The target was an AA9 family lytic polysaccharide monooxygenase from Dikarya.

Target sequence: MDPQMMFGFKAFSALLLAVPAFAHVRMTSISVNGGAPVTDSVRLPPSNSPVTDVTSDDLICNVNGANPMPGITSIPAGATIGAQWDQGAHPGPNLVYMAKVDNATTSTITGLSWTKISQQGIVNSALVANAGGWSSPLPTGLYEFTIPSEIPSGQYLLRVETIGLHVASTYPGAQFYIGCVQIQVTNGGSGTPTGVSFPGAYAGSDPGITIDIYYPVPTTYTFPGGPVWPDGSTQNDNDAGDWSS

Starting binder sequence: GIDLAKYGPKSIDDGIEILKKLAGKLLKNQFILAEVMEDNPGSDNEEEWEKEMAKLQSDRADANELIAQLEALQ

Structure prediction before any mutation:
Amino acid sequence: MDPQMMFGFKAFSALLLAVPAFAHVRMTSISVNGGAPVTDSVRLPPSNSPVTDVTSDDLICNVNGANPMPGITSIPAGATIGAQWDQGAHPGPNLVYMAKVDNATTSTITGLSWTKISQQGIVNSALVANAGGWSSPLPTGLYEFTIPSEIPSGQYLLRVETIGLHVASTYPGAQFYIGCVQIQVTNGGSGTPTGVSFPGAYAGSDPGITIDIYYPVPTTYTFPGGPVWPDGSTQNDNDAGDWSS
Amino acid sequence: GIDLAKYGPKSIDDGIEILKKLAGKLLKNQFILAEVMEDNPGSDNEEEWEKEMAKLQSDRADANELIAQLEALQ
Repeated sequence: MDPQMMFGFKAFSALLLAVPAFAHVRMTSISVNGGAPVTDSVRLPPSNSPVTDVTSDDLICNVNGANPMPGITSIPAGATIGAQWDQGAHPGPNLVYMAKVDNATTSTITGLSWTKISQQGIVNSALVANAGGWSSPLPTGLYEFTIPSEIPSGQYLLRVETIGLHVASTYPGAQFYIGCVQIQVTNGGSGTPTGVSFPGAYAGSDPGITIDIYYPVPTTYTFPGGPVWPDGSTQNDNDAGDWSS
Repeated sequence: GIDLAKYGPKSIDDGIEILKKLAGKLLKNQFILAEVMEDNPGSDNEEEWEKEMAKLQSDRADANELIAQLEALQ
């Protein structure tokens, strides 16, 4: 190893790496129960730019989110999913929704009923004054959640979202990073999921969308998009309750 | 010097809150600048933006140091 090259990298990296970690991101793969990453069911947007208009159809599955991928990932109900982002993202919450469809490769993504199955916001209040202690940035870009065992078997679009709140004190300002995955749930349960509409479930005036995270330093977060299903889920970080537009 | 014994705990508390607001604004500006830098790799302004980032970080560190000093007096 060239000592001069290592010294140059360290000096340059130390200066640039002293900035707060954040990035525009895309969700590039999922894993099922710690297995190998799967990409052929993950609808990849053309860039890492965020969605900023909560009334747009781009809020559903990102830009070009109606364009299908060739694969459908089979997932047993109760499985742990690892959603892999290409970087850690910005300070803010992570949310996951599922929408039942006739065929997971559908190009028709409007008018679906989206069931929230996971939400995580402030996870370490001691760090929030430094814009840390949020669910994102994710240290390795990995967000883990489970498919509820109560969910009926069938085909779904899985909507994984991280909301960047770093410039959210006015609307537009919040940055919505969204990935949709074409999945088939096997060995499901007999639950009756409730859901919300995208667009529709988010309003620019929602307390979790227009929010100043720097001062006064928040101690709780009110999630947009309604409650987590099922009732009593362990994947429900419910700091200040759920907001429903 | 300022004689902090003349300033009661409530006045020191007000000063702490002003400094916390400043530290928050400086952190917000760091995120804004870093987003600009990420969106514009190889820009002619890269050196200027690095100097601005270093100043934001230094000013925030100074604000946090003052907060800690004032809190230790309470």

All structures were generated computationally, and the effects on binding were predicted from those models rather than measured.

## Variant 1: L27F/E38H/E50D

In the binder's first helix, Leu27 lay against target Asn130, Ala131 and Tyr214, and Glu38 against target Ala23. Glu50, in the second helix, had no persistent contact. Together the replacements were predicted to be severely damaging, and the starting design remained the current lead.

Phe27 kept the leucine's partners, whereas His38 only grazed target His24 and Asn48. Binder Lys28 lost its hydrogen bond to target Ser169, and binder Ile32 lost contact with target Val167. A bulkier residue 27 or the loss of the acid at 38 may have unsettled the helix.

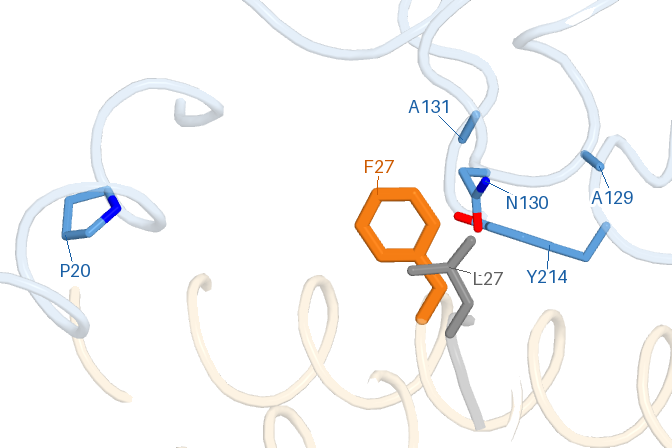
L27F beside target Asn130, Ala131 and Tyr214, with the old side chain gray, the new one orange and target residues blue. Here and below, any dashes link polar atoms that lie close in one sampled model; only those that persist from model to model count as bonds in the text.

## Variant 2: F31Y/E38D

Binder Phe31 sat among target Pro20, Phe22, Pro91, Ala131, His166 and Tyr214, while Glu38 rested on target Ala23. The modelled interaction became stronger, and this variant became the current lead.

Tyr31 retained target Pro91, His166 and Tyr214. Asp38 stayed against Ala23 and formed hydrogen bonds to target Gln87 and the His24 backbone. The shorter acid plausibly placed its carboxylate better, although its contribution could not be separated from the tyrosine's.

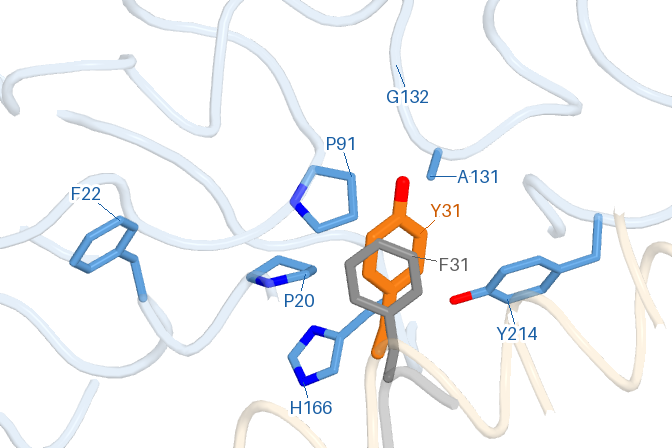
F31Y with target Pro20, Phe22, Pro91, His166 and Tyr214.

## Variant 3: K21N/G24F

Binder Lys21 leaned on target Tyr215, and Gly24 lay just within reach of target Tyr214. The pair was predicted to destabilize the complex greatly and was discarded.

No reliable binding arrangement emerged. A phenyl ring may not have fitted where glycine allowed a close approach, and asparagine lacks the long aliphatic stem that lysine can lay against a ring.

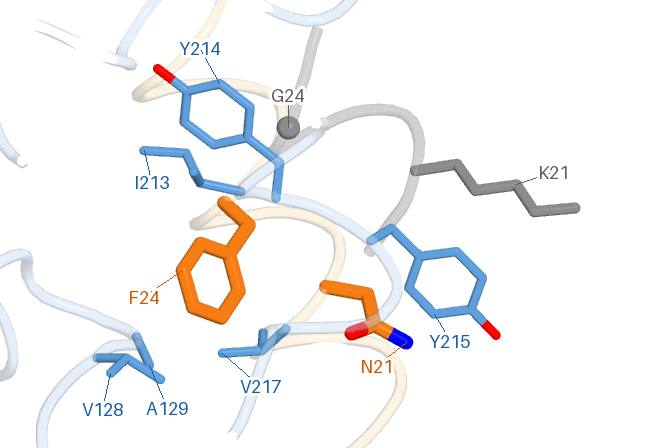
G24F and K21N near target Tyr214 and Tyr215.

## Variant 4: Q30N/M53Q

Binder Gln30 brushed target Pro20 and Ala131, and Met53, in the second helix, contacted target Val19. The modelled interface deteriorated sharply, leaving the current lead unchanged.

The binder shifted, with Gln53 against target Phe22 and Asn30 lacking a stable partner. Binder Lys28 gained a salt bridge to target Asp212, but Leu27 left target Ala129 and Ala131, and Ile32 left target Val167. The new contacts apparently did not compensate for the lost nonpolar packing.

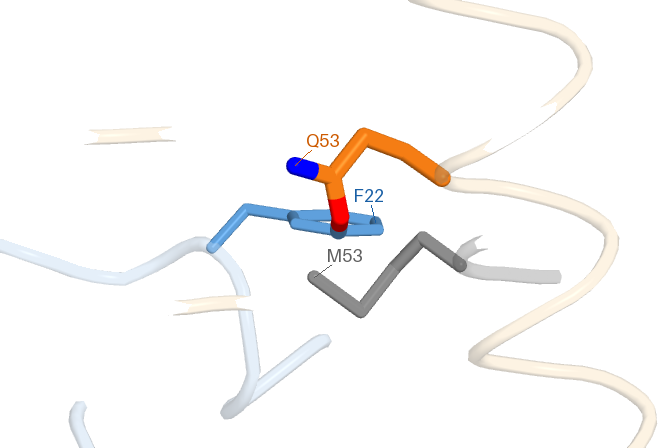
M53Q and target Phe22, with the old binder superimposed on the new pose.

## Variant 5: G8D/Y31F/Q57K

Gly8 lay in a binder loop without lasting target contact. Binder Tyr31 touched target Pro91, His166 and Tyr214, and Gln57 skimmed target Leu16 and Val19. The modelled interaction weakened, and none of the replacements was kept.

In a shifted pose, Phe31 added target Val19 and Ala131, while Asp8 and Lys57 made little or no contact. Binder Asp39 lost its hydrogen bond to target His24, and Glu35 its packing against target His90. These losses may have outweighed the extra contact around the ring.

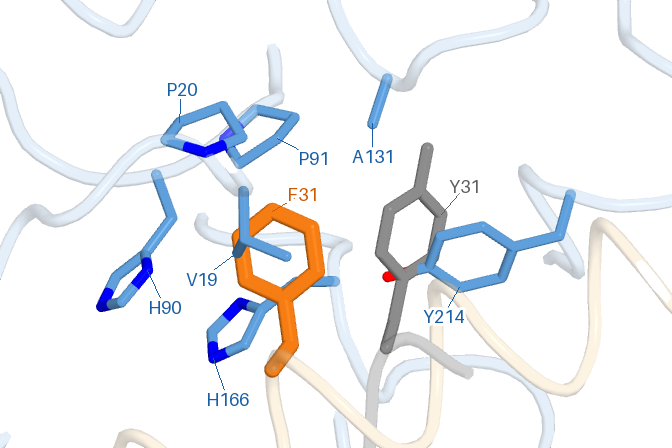
Y31F with target Val19, Pro91, Ala131, His166 and Tyr214.

## Variant 6: R60H/E71K

In the second helix, binder Arg60 lay against target Asn130 and hydrogen-bonded to it, whereas Glu71 had no regular partner. This combination was predicted to be advantageous and became the current lead.

The binder repositioned so that His60 bonded to the backbone of target Ala129 and binder Asn64 bonded to target Asn130. The compact histidine may have let the helix engage this loop more fully. Lys71 remained unengaged, though an effect of the charge reversal could not be excluded.

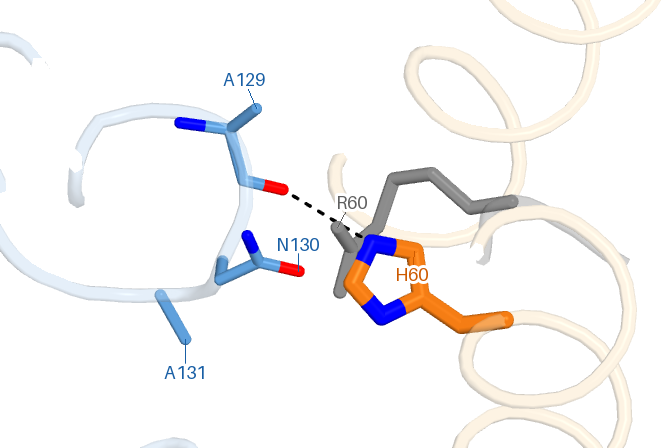
R60H beside target Ala129, Asn130 and Ala131.

## Variant 7: D38E/H60Y

In the current lead, binder Asp38 only lightly touched target residues Ala21 to His24 and Gln87, and His60 bonded to the target Ala129 backbone. The replacements were predicted to destabilize the complex and were not retained.

Glu38 settled against target Phe22 and His24, and Tyr60 bonded to target Asn130. As the binder moved, the hydrogen bonds from its Asp39 to target His24 and its Asn64 to target Asn130 disappeared. The longer side chains may have displaced these neighbours.

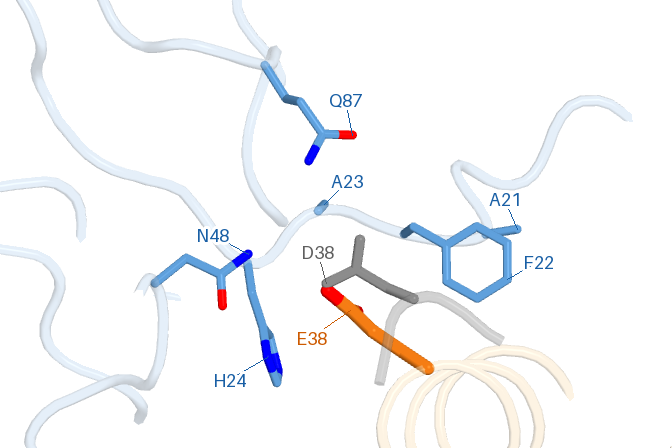
D38E with target Phe22, Ala23, His24 and Gln87.

## Variant 8: E17Q/Y31R/I32G

Binder Glu17 hydrogen-bonded to target Tyr215, Tyr31 nestled among target Val19, Pro91, His166 and Tyr214, and Ile32 covered target Val167. The predicted effect was highly damaging, so the current lead stood.

The binder could not be placed with confidence. Likely causes included a charge introduced into a largely nonpolar site and a glycine that removed packing and could loosen the helix.

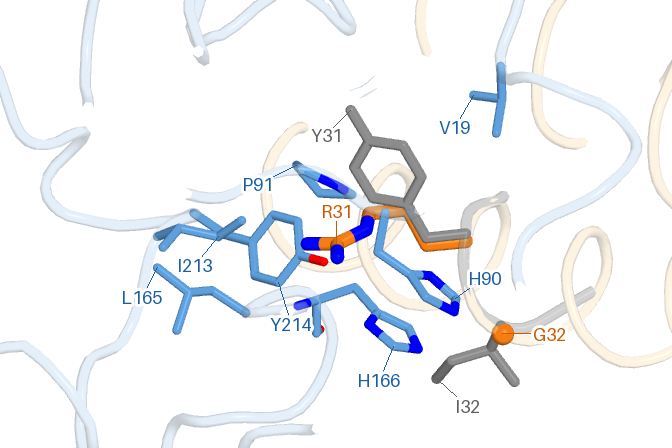
Y31R and I32G, with the variant overlaid on the earlier design's pose, near target Pro91, His166 and Tyr214.

## Variant 9: Y31F/Q57K

Binder Tyr31 occupied the same site, and Gln57 made glancing contact with target Leu16, Ala18 and Val19. The modelled interface deteriorated, and the current lead was kept.

Phe31 traded target Val19 for Phe22 and Ala131, and Lys57 found no consistent partner. The pose changed, breaking the bonds from binder Asp39 to target His24 and from binder His60 to target Ala129. This resembled variant 5, but did not distinguish the lost hydroxyl from the added lysine.

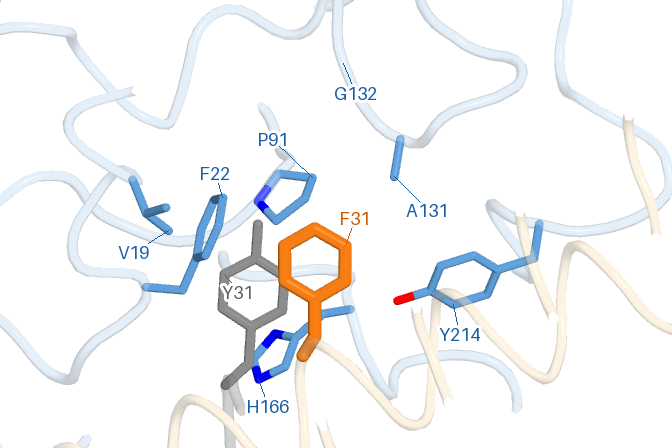
Y31F with target Phe22, Pro91, Ala131, His166 and Tyr214.

## Variant 10: Y31F/D38E/K71E

These replacements restored starting residues at binder Tyr31, beside target Pro91, His166 and Tyr214; at Asp38, loosely adjoining target Ala21 to His24; and at the unengaged Lys71. The modelled interaction grew weaker, and the reversions were dropped.

Phe31 reached target Pro20 and Ala131, and Glu38 rested on target Ala23. Binder Asp39 and His60 again lost their hydrogen bonds. Histidine at 60 was thus insufficient by itself to preserve the current lead's predicted binding.

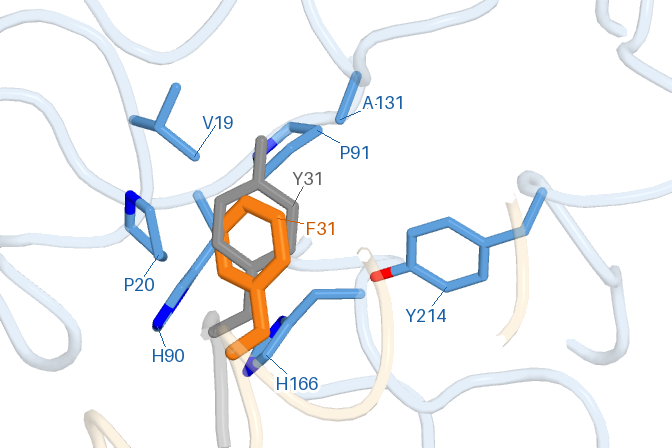
Y31F with target Pro20, Pro91, Ala131, His166 and Tyr214.

## Variant 11: Y31F/H60Y

Binder Tyr31, against target Val19, Pro91, His166 and Tyr214, was replaced together with His60, which bonded to the target Ala129 backbone. A large destabilization of the complex was predicted, and the current lead was unchanged.

Phe31 added target Ala131 in a displaced pose. As in variant 7, Tyr60 bonded to target Asn130 while binder Asn64 ceased to do so, suggesting competition for that partner. The contacts did not explain why this loss was so much larger.

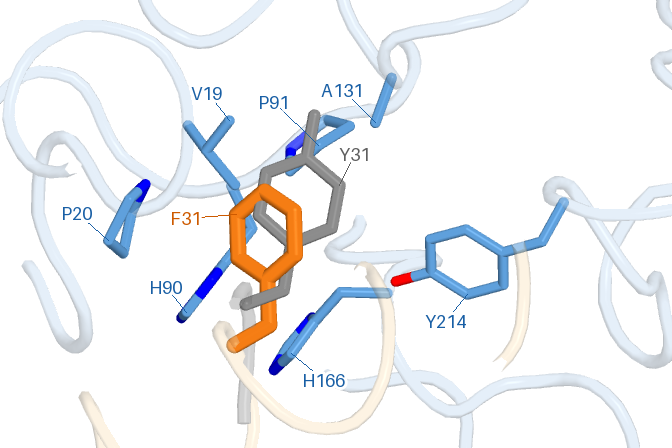
Y31F with target Val19, Pro91, Ala131, His166 and Tyr214.

## Variant 12: L27M/Q30M/E35N

Binder Leu27 touched target Ala131 and Tyr214, and Gln30 touched target Val19. Binder Glu35 hydrogen-bonded to target His24, His166 and Gln175 and lay against His90. The modelled interaction became much weaker, and the variant was set aside.

The binder shifted, leaving Met27 on target Asn130 and Tyr214 and Met30 without a lasting contact. Asn35 scarcely reached the glutamate's partners. Being shorter and neutral, it probably could not sustain that polar network.

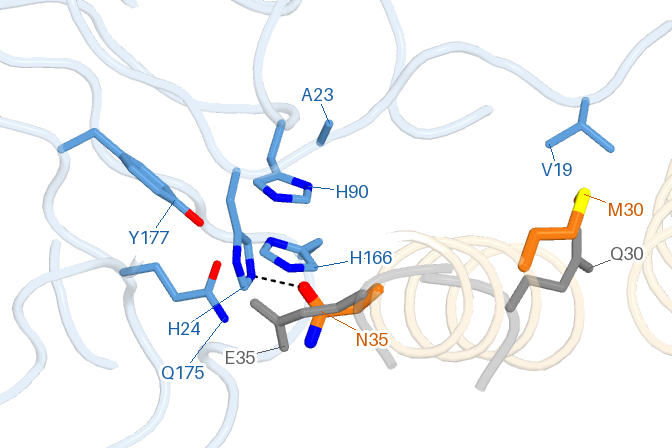
E35N and Q30M with target Val19, His24, His90, His166 and Gln175.

## Variant 13: V36T/D62E/E65Q

Binder Val36, in the first helix, and Asp62 and Glu65, in the second, had no persistent target contacts. The modelled interface improved, and all three replacements entered the current lead.

The new residues also stayed clear of the target, so contacts did not explain the gain. Glutamate's greater helix propensity than aspartate, or the reduced negative charge, might have contributed.

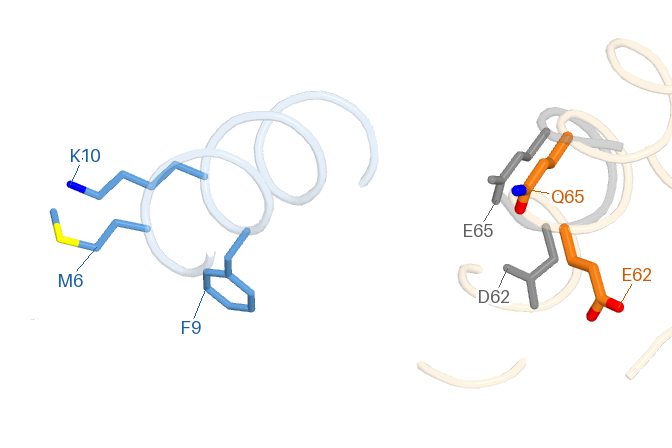
E65Q and D62E with target Met6, Phe9 and Lys10.

## Variant 14: K20R/L27Q/K28R

Binder Lys20 and Lys28 rested on target Tyr215 and Tyr214, respectively, and Leu27 spanned target Ala129, Ala131 and Tyr214. The set was predicted to be strongly damaging and was not adopted.

Both arginines kept their tyrosine partners, but Gln27 retained only Tyr214. The pose shifted, and binder His60 lost its packing against target Asn130. A polar amide was probably a poor match for the target alanines, although the arginines may also have mattered.

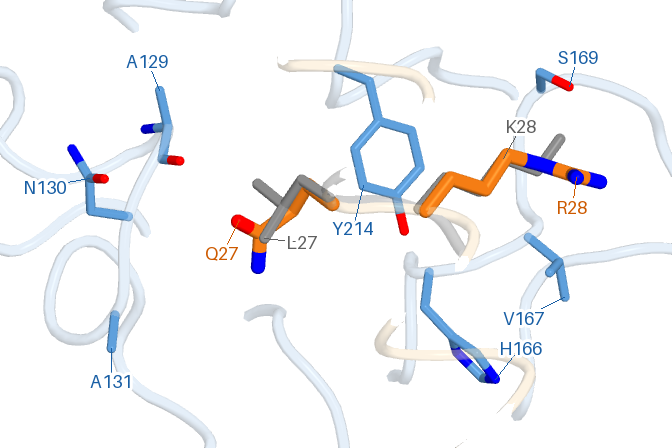
L27Q and K28R with target Ala129, Ala131 and Tyr214.

## Variant 15: Y31F/E35H

Binder Tyr31 contacted target Pro20, Pro91, His166 and Tyr214, while Glu35 hydrogen-bonded to target His24, His90, His166 and Gln175. The modelled interface deteriorated markedly, and the current lead was retained.

In an altered pose, Phe31 added target Ala131, but His35 merely lay against target Phe22. Binder Asp38 also lost its bond to target Gln87. As in variant 12, the loss of the carboxylate's network was the likeliest cause.

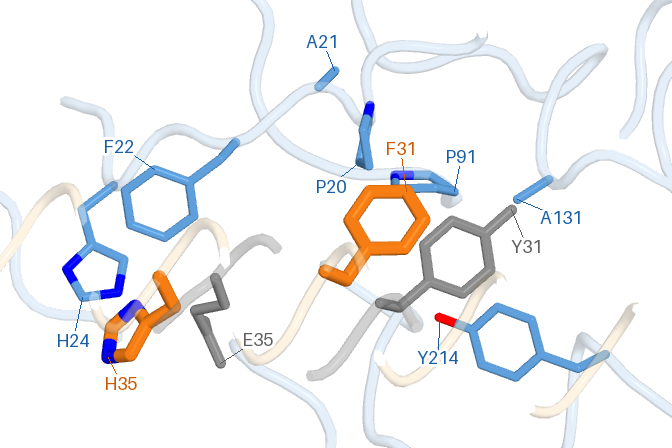
Y31F and E35H with target Phe22, His24, Pro91 and Tyr214.

## Overall design and target preferences

Variant 13 was the best design, carrying F31Y/V36T/E38D/R60H/D62E/E65Q/E71K. Its interface was modelled with confidence, and its predicted binding was far stronger than that of the starting design.

Final binder sequence: GIDLAKYGPKSIDDGIEILKKLAGKLLKNQYILAETMDDNPGSDNEEEWEKEMAKLQSDHAEANQLIAQLKALQ

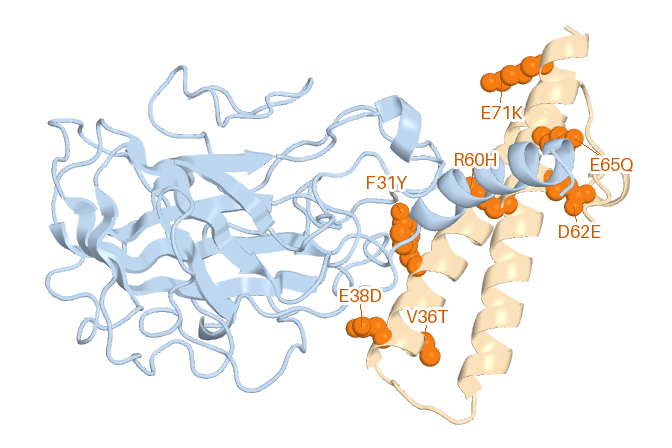
The final complex, with the target pale blue, the binder pale orange and side chains differing from the start as orange spheres.

The predictions favored acidic binder residues facing the target's histidine-rich region: Glu35 reaching His24, His90, His166 and Gln175, with the shorter Asp38 bonding to Gln87 and Asp39 to His24. Beside these, they favored an aromatic residue at binder position 31, apparently tyrosine, against target Pro91, His166 and Tyr214, flanked by aliphatic Leu27 and Ile32. Binder Glu17 bonded to target Tyr215, while Lys20, Lys21 and Lys28 lay against Tyr215 or Tyr214. On the second helix, compact polar His60 and Asn64 suited target Ala129 and Asn130.

The predictions disfavored variants that removed the acid at binder position 35, added bulk at 24, replaced Leu27, or introduced arginine at 31, glycine at 32 or tyrosine at 60. Every variant combined several replacements, so these individual preferences remained inferences.